Side-chain swaps in a nanobody against a Weissella sigma-70 region 4 protein

The target is an RNA polymerase sigma-70 region 4 domain-containing protein from Weissella: MAISKIFYEYFSGRYSINLKLCDITLNRLNISDATASVYNELKELINRQSETIETTLKVFPKDNQDIITKSYGKDKLTADALAKMYNTTPNHINKVRQKFTQSYKKNGGDVTSHHDILAKLH

The starting nanobody, numbered sequentially along its chain, is: EVQLVESGGGLVQAGESLRLSCAASGSTSSINVMGWYRQPPGKQREGVAAISSSGIIQYAESVKGRFAISKANAKNTVYLQMNSLRPEDTAVYYCKVDVGSNVYWGQGTQVTVSS

Backbone model:
Amino acid sequence: MAISKIFYEYFSGRYSINLKLCDITLNRLNISDATASVYNELKELINRQSETIETTLKVFPKDNQDIITKSYGKDKLTADALAKMYNTTPNHINKVRQKFTQSYKKNGGDVTSHHDILAKLH
Amino acid sequence: EVQLVESGGGLVQAGESLRLSCAASGSTSSINVMGWYRQPPGKQREGVAAISSSGIIQYAESVKGRFAISKANAKNTVYLQMNSLRPEDTAVYYCKVDVGSNVYWGQGTQVTVSS
């Protein structure tokens, strides 16, 4: 799974939605132990990936944090658009994004697919 | 590696109150859900109340307005305040705690409500 998909899901707000859905599901009184185990595992993964994203992001300069957030947010701004916004080059934007990906990996970023965990329900 | 100890059960008359406690110990750094279940005589275990780490609370319809779940995070303890008790609340009450990807159950505490 491409690491960029994790960033798109996180910064677009999908992870926050998925975390709420996990909490709702886990709180159902009729949930089986097997199903609870799978959703607890998914919740732990979402939290681990989110924490690594945030700790990785915080060490970047503030302009680069904004570049990363906007690159992977709902609008998925292109390197050309961001270069114009920050008075820089598309090459610089792409290098910031590449450094973020590399830093996520170096910080032990979990790349496990949420779909693979949910597949255990079948 | 998580141990659960329930307490607070007993024999009471209808209309009275009891407070159940369940203390979790051991590897408790990632508690996701804490809840109470009960097994009435001759019936299957049924859910009573649950509280998530984010504060989402759910109650069985039969106990809404009479029972209140709460937790003390510093003590890794979940409580069930049971008010206006009825004979049909008679059951063994079990604590359930989700930690990491694992689910743990207590040994149970008897609650008996006489009319």

Every structure and outcome here is a model prediction, and none comes from an experiment.

The first variant is S53Q, in CDR2. Predicted call: binding is about the same, so the starting design remains the incumbent, the best so far. Binder Ser53 hydrogen-bonds to target Lys43. The glutamine variant cannot be placed reliably, so whether the longer side chain keeps that bond is unknown.

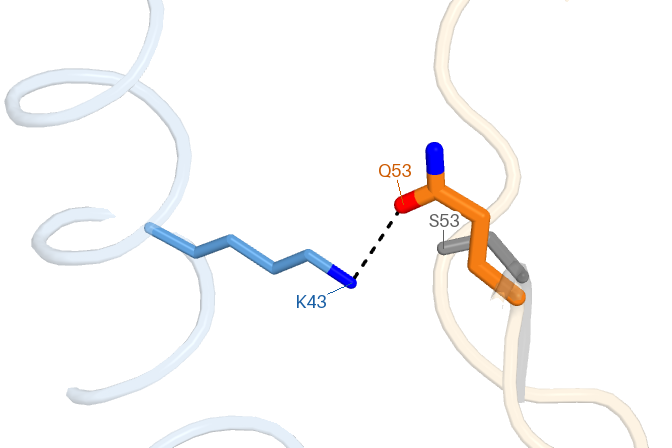
S53Q beside target Lys43, with the old side chain gray, the new one orange and target residues blue. Throughout, dashed lines are the polar contacts of just the one model drawn; only those that persist from model to model count as bonds in the text.

Introduced together, S30R/N102G is a predicted improvement and becomes the incumbent. In CDR1, Ser30 only grazes target Glu44, whereas the long, positive arginine forms a salt bridge with it. Position 102, in CDR3, has no lasting contact before or after. The bridge is a plausible cause, but glycine's backbone freedom may also help.

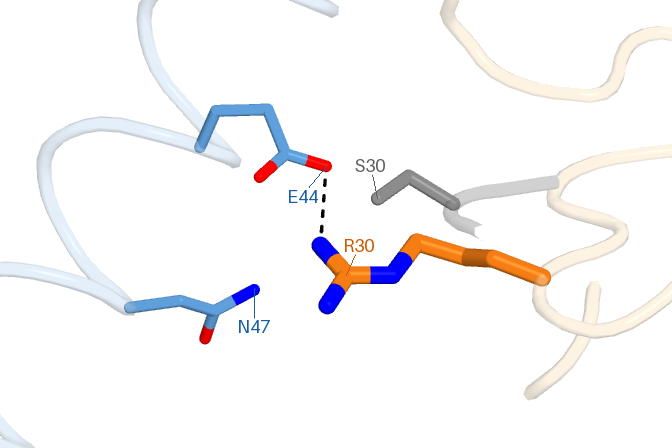
S30R with target Glu44 and Asn47.

For R30K/S54T, modelled binding is weaker, and the incumbent stays. The swaps alter the binder's salt bridge to target Glu44 and its CDR2 hydrogen bond to target Asp23. Although the charge and the hydroxyl are retained, no dependable pose emerges to show which swap matters.

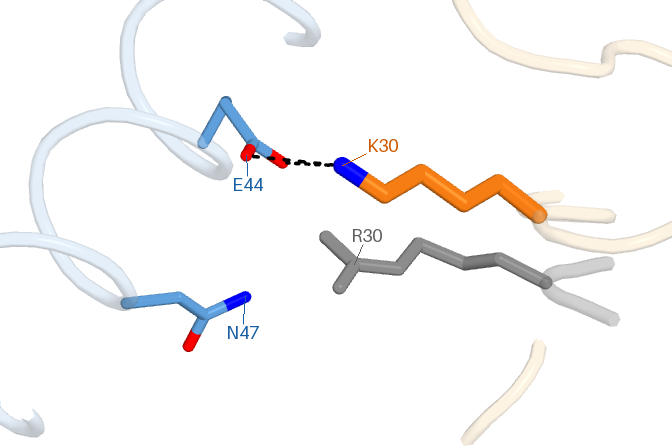
R30K with target Glu44 and Asn47.

Next is I56P/D98N. Predicted call: reduced binding, so it is dropped. In CDR2, Ile56 rests against target Asp23 and Ile24, and its backbone hydrogen-bonds to target Asn27. In CDR3, Asp98 hydrogen-bonds to target Asn40. Proline restricts the backbone and lacks an amide hydrogen, which could disturb CDR2, but the variant's pose is too uncertain to tell.

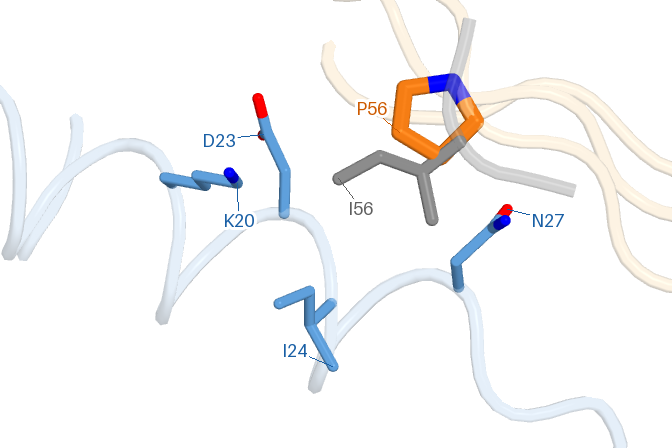
I56P with target Lys20, Asp23, Ile24 and Asn27.

Introduced alone, D98I is a predicted gain and is carried forward. The binder trades aspartate's hydrogen bond to target Asn40 for isoleucine's packing against target Leu26 and Asn40, while the backbone of binder Val99 picks up a bond to Asn40. Burying a charge is costly, so a well-fitting nonpolar group probably suits this spot better.

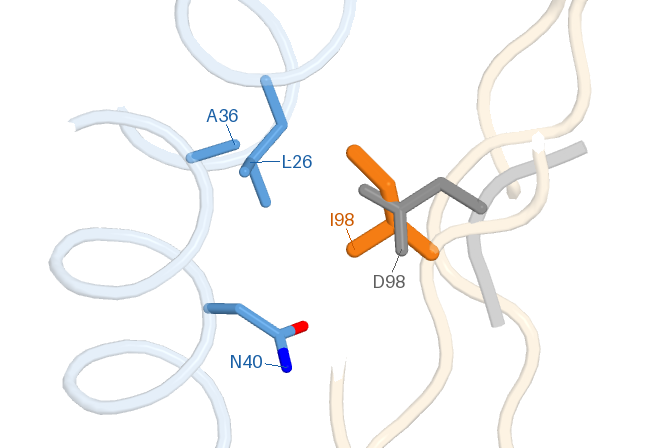
D98I with target Leu26, Ala36 and Asn40.

With S53G, computed binding is essentially unchanged, and the incumbent stays. Glycine gives up the binder's hydrogen bond to target Lys43, and some nearby CDR2 packing goes too. That bond appears dispensable, perhaps because water serves the lysine about as well.

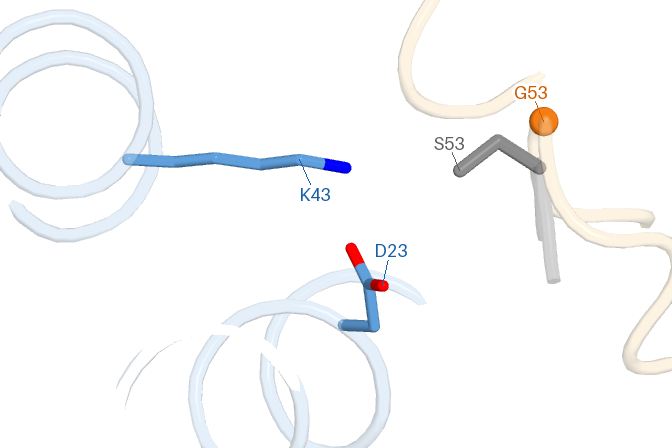
S53G with target Asp23 and Lys43.

Now take R30D/G102V. Predicted call: greatly reduced binding, and it is discarded. In the incumbent, Arg30 bridges target Glu44 and Glu51 and lies against target Asn47, while Gly102 just brushes target Asn40. Aspartate would face like charges, and valine could strain the loop, but without a trustworthy pose both remain inferences.

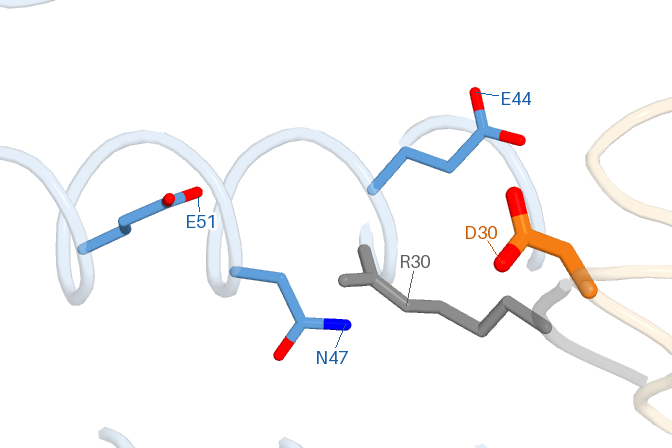
R30D with target Glu44, Asn47 and Glu51.

In this binder, R30K/S54Y is a predicted setback and is not kept. Lys30 hardly reaches target Glu44, and the salt bridges vanish. Tyr54 leans on target Asp23 where serine made a hydrogen bond, and binder Ser52 loses its backbone bond to target Asn27. Lysine may lack the reach of arginine's broad guanidinium, though both lysine variants also alter position 54.

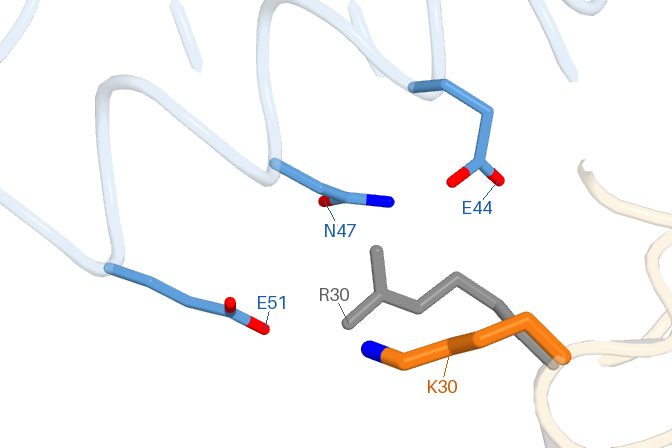
R30K with target Glu44, Asn47 and Glu51.

For R30S/V33F, modelled binding is far weaker, so the incumbent stands. Serine removes the binder's charge opposite target Glu44 and Glu51. In CDR1, phenylalanine puts a large ring where Val33 nestles against target Leu26 and Asn27. Crowding may compound the lost bridges, but no reliable pose shows it.

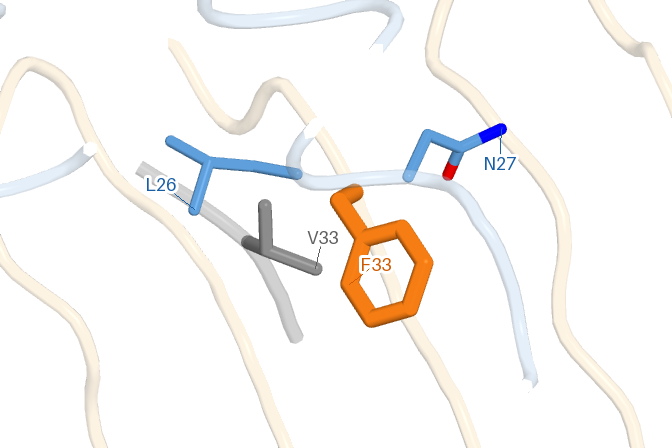
V33F with target Leu26 and Asn27.

Next comes V33L/G102S. Predicted call: sharply reduced binding, and it is dropped. Its pose is unresolved even though binder Arg30 is retained. Leucine may fit poorly where valine meets target Leu26 and Asn27, or the loop passing target Asn40 may prefer glycine.

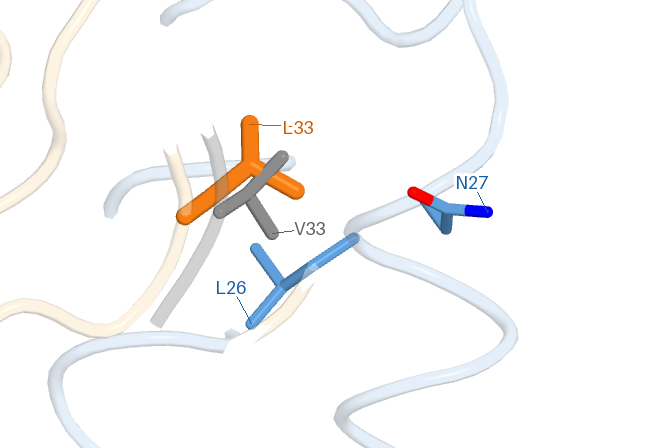
V33L with target Leu26 and Asn27.

Introduced together, I98V/G102L is a large predicted setback and is left behind. Valine shortens the side chain touching target Leu26 and Asn40, and leucine adds bulk at position 102. The placement is again uncertain. Every replacement of binder Gly102 fares much worse, suggesting a loop that benefits from flexibility, though each comes with another swap.

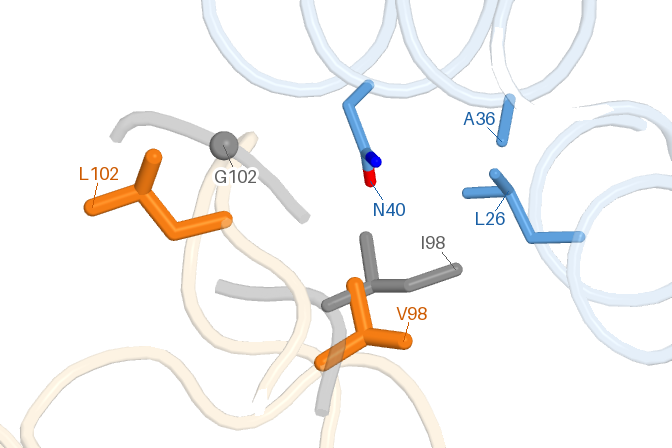
I98V/G102L with target Leu26, Ala36 and Asn40.

With Q58T/V103L, computed binding improves, giving a new incumbent. In CDR2, Gln58 simply lies against target Asn27 and Leu29. Thr58 keeps the Leu29 contact and hydrogen-bonds to the side chain and backbone of Asn27. In CDR3, the longer Leu103 settles against target Asp33, Ala36 and Ser37, which valine only skimmed. Either swap could supply the gain.

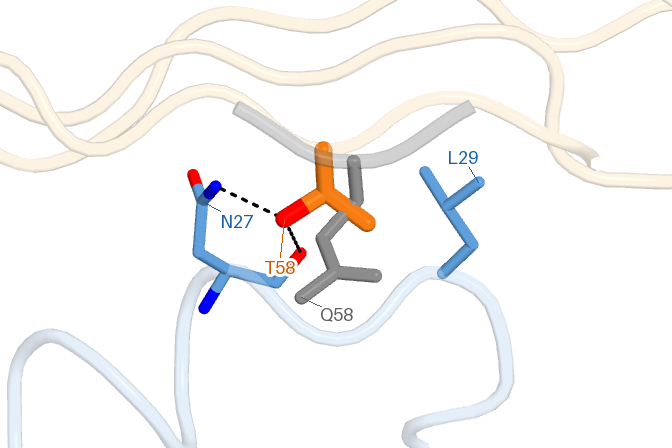
Q58T with target Asn27 and Leu29.

Consider R30M/T58I. Predicted call: reduced binding, so the incumbent stays. Uncharged Met30 loses the salt bridge to target Glu44 and finds no lasting partner. Ile58 still touches target Leu29 but leaves target Asn27, as do the backbone bonds from binder Ala50 and Ser52. Lost charge and added bulk are both plausible causes.

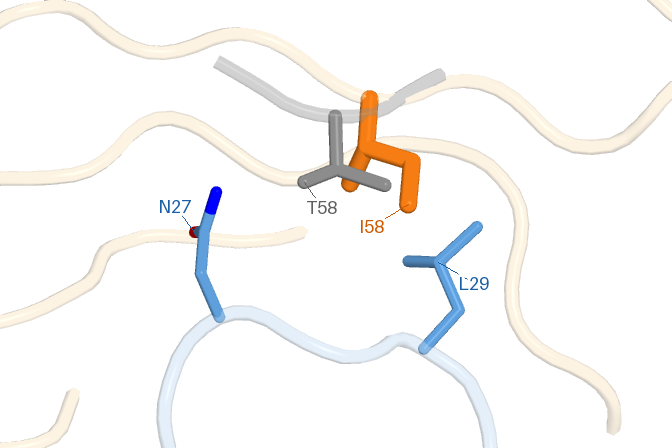
T58I with target Asn27 and Leu29.

On its own, N32Y in CDR1 is a predicted setback and is not adopted. Binder Asn32 hydrogen-bonds to target Asn40 and Glu44 and touches target Lys43. Tyrosine lies against all of these and bonds to target Glu44 and Asn47, but loses the Asn40 bond, while binder Ala50 releases target Asn27. A compact amide seems to fit better than a ring with broader contact.

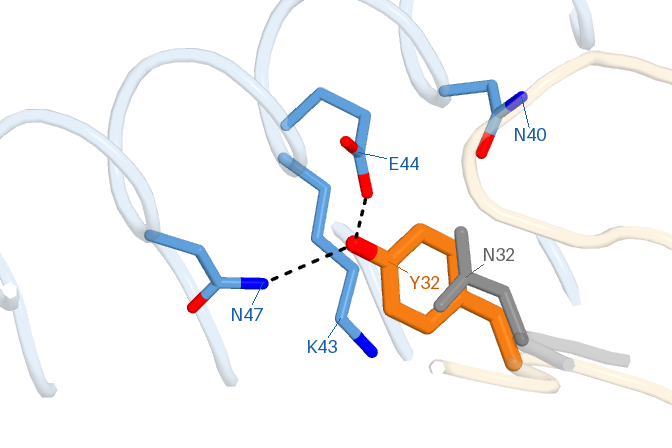
N32Y with target Asn40, Lys43, Glu44 and Asn47.

For T58V, modelled binding is about level, and threonine is retained. Valine has nearly the same shape without the hydroxyl, so it rests on target Asn27 and Leu29 but loses the hydrogen bonds. Compact shape therefore appears to matter more at binder position 58 than those bonds.

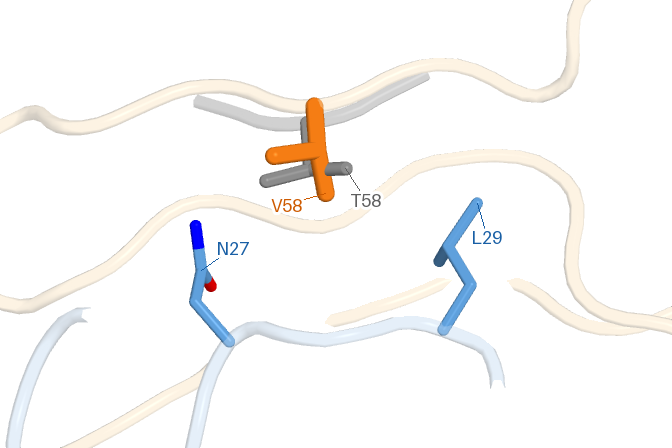
T58V with target Asn27 and Leu29.

Now try I56E/I98L. Predicted call: reduced binding, and it is dropped. Glu56 keeps the backbone bond to target Asn27 but loses the packing on target Asp23 and Ile24, and its charge may be unwelcome near that aspartate. Leu98 touches target Leu26 and Ala36 as well as Asn40, yet the pair still falls short.

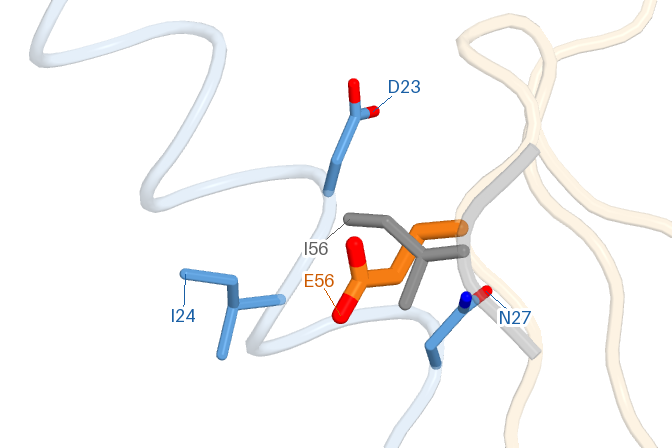
I56E with target Asp23, Ile24 and Asn27.

In this binder, N32I/T58N is a predicted setback, leaving the incumbent in place. Ile32 still touches target Lys43 but cannot hydrogen-bond to target Asn40 or Glu44. Asn58 keeps contact with target Leu29 and bonds only to the backbone of target Asn27. Since valine is tolerated at 58, the polar losses at 32 are the likelier cause, though the swaps are not separated.

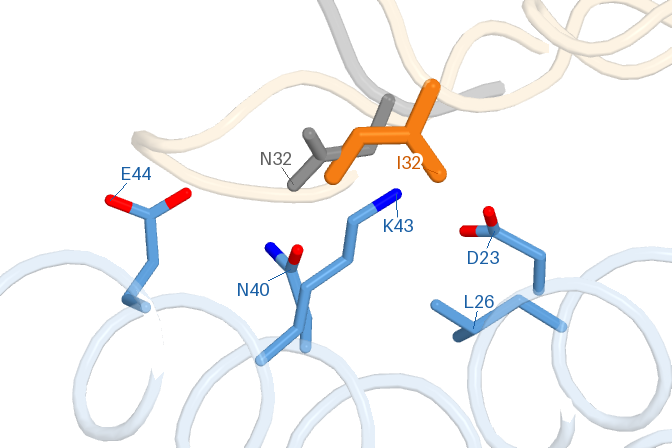
N32I with target Asp23, Leu26, Asn40, Lys43 and Glu44.

With V33N/I56L, computed binding improves, and both swaps are kept. Binder Asn33 preserves valine's contact with target Leu26 and adds a hydrogen bond to target Asn27. Leu56 leaves target Asp23 but holds target Ile24 and Asn27, backbone bond included. The added polar partner for Asn27 may explain the gain, which comes despite binder Ser54 losing its bond to target Asp23 and binder Lys96 its salt bridge to target Asp33.

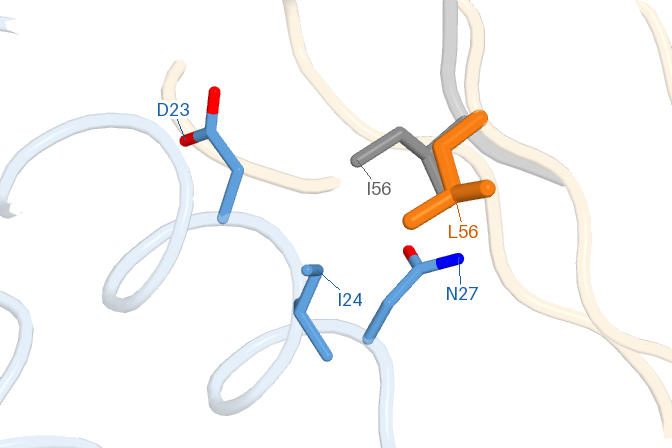
I56L with target Asp23, Ile24 and Asn27.

That variant is the best overall. It carries S30R/V33N/I56L/Q58T/D98I/N102G/V103L, has a confidently modelled interface, and is predicted to bind far better than the start.

Its sequence is: EVQLVESGGGLVQAGESLRLSCAASGSTSRINNMGWYRQPPGKQREGVAAISSSGLITYAESVKGRFAISKANAKNTVYLQMNSLRPEDTAVYYCKVIVGSGLYWGQGTQVTVSS

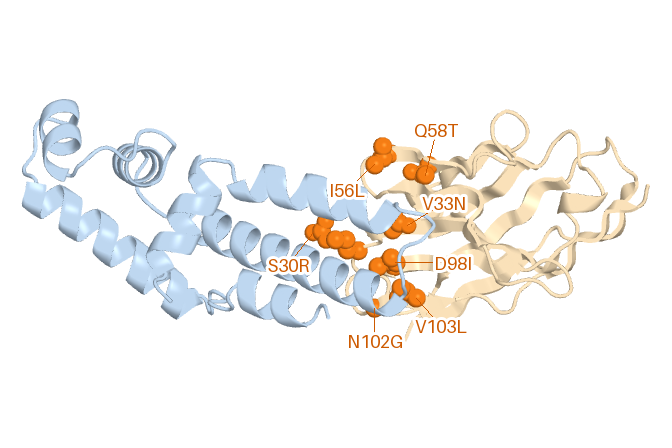
The final complex, with the target pale blue, the binder pale orange and side chains that differ from the start as orange spheres.

The predictions favor a binder that surrounds target Asn27 and covers the nonpolar Ile24, Leu26 and Leu29 nearby. That means a small side chain such as asparagine at binder position 33, leucine or isoleucine at 56, and compact threonine or valine at 58, with CDR2 backbone bonds to Asn27. Toward target Asn40, Glu44 and Glu51, they favor arginine at binder position 30, asparagine at 32 and isoleucine at 98. Glycine at 102 and leucine at 103 complete CDR3, while the unvaried framework residues Tyr37 and Trp105 hydrogen-bond to the backbone of target Leu29 and to target Asp33, respectively. Binder position 53 appears tolerant.

The predictions disfavor tyrosine at binder position 32 and aspartate at 98. On evidence from paired swaps only, they also advise against replacing Arg30 or Gly102, enlarging Ser54, placing large hydrophobic groups at 33, or putting proline or glutamate at 56.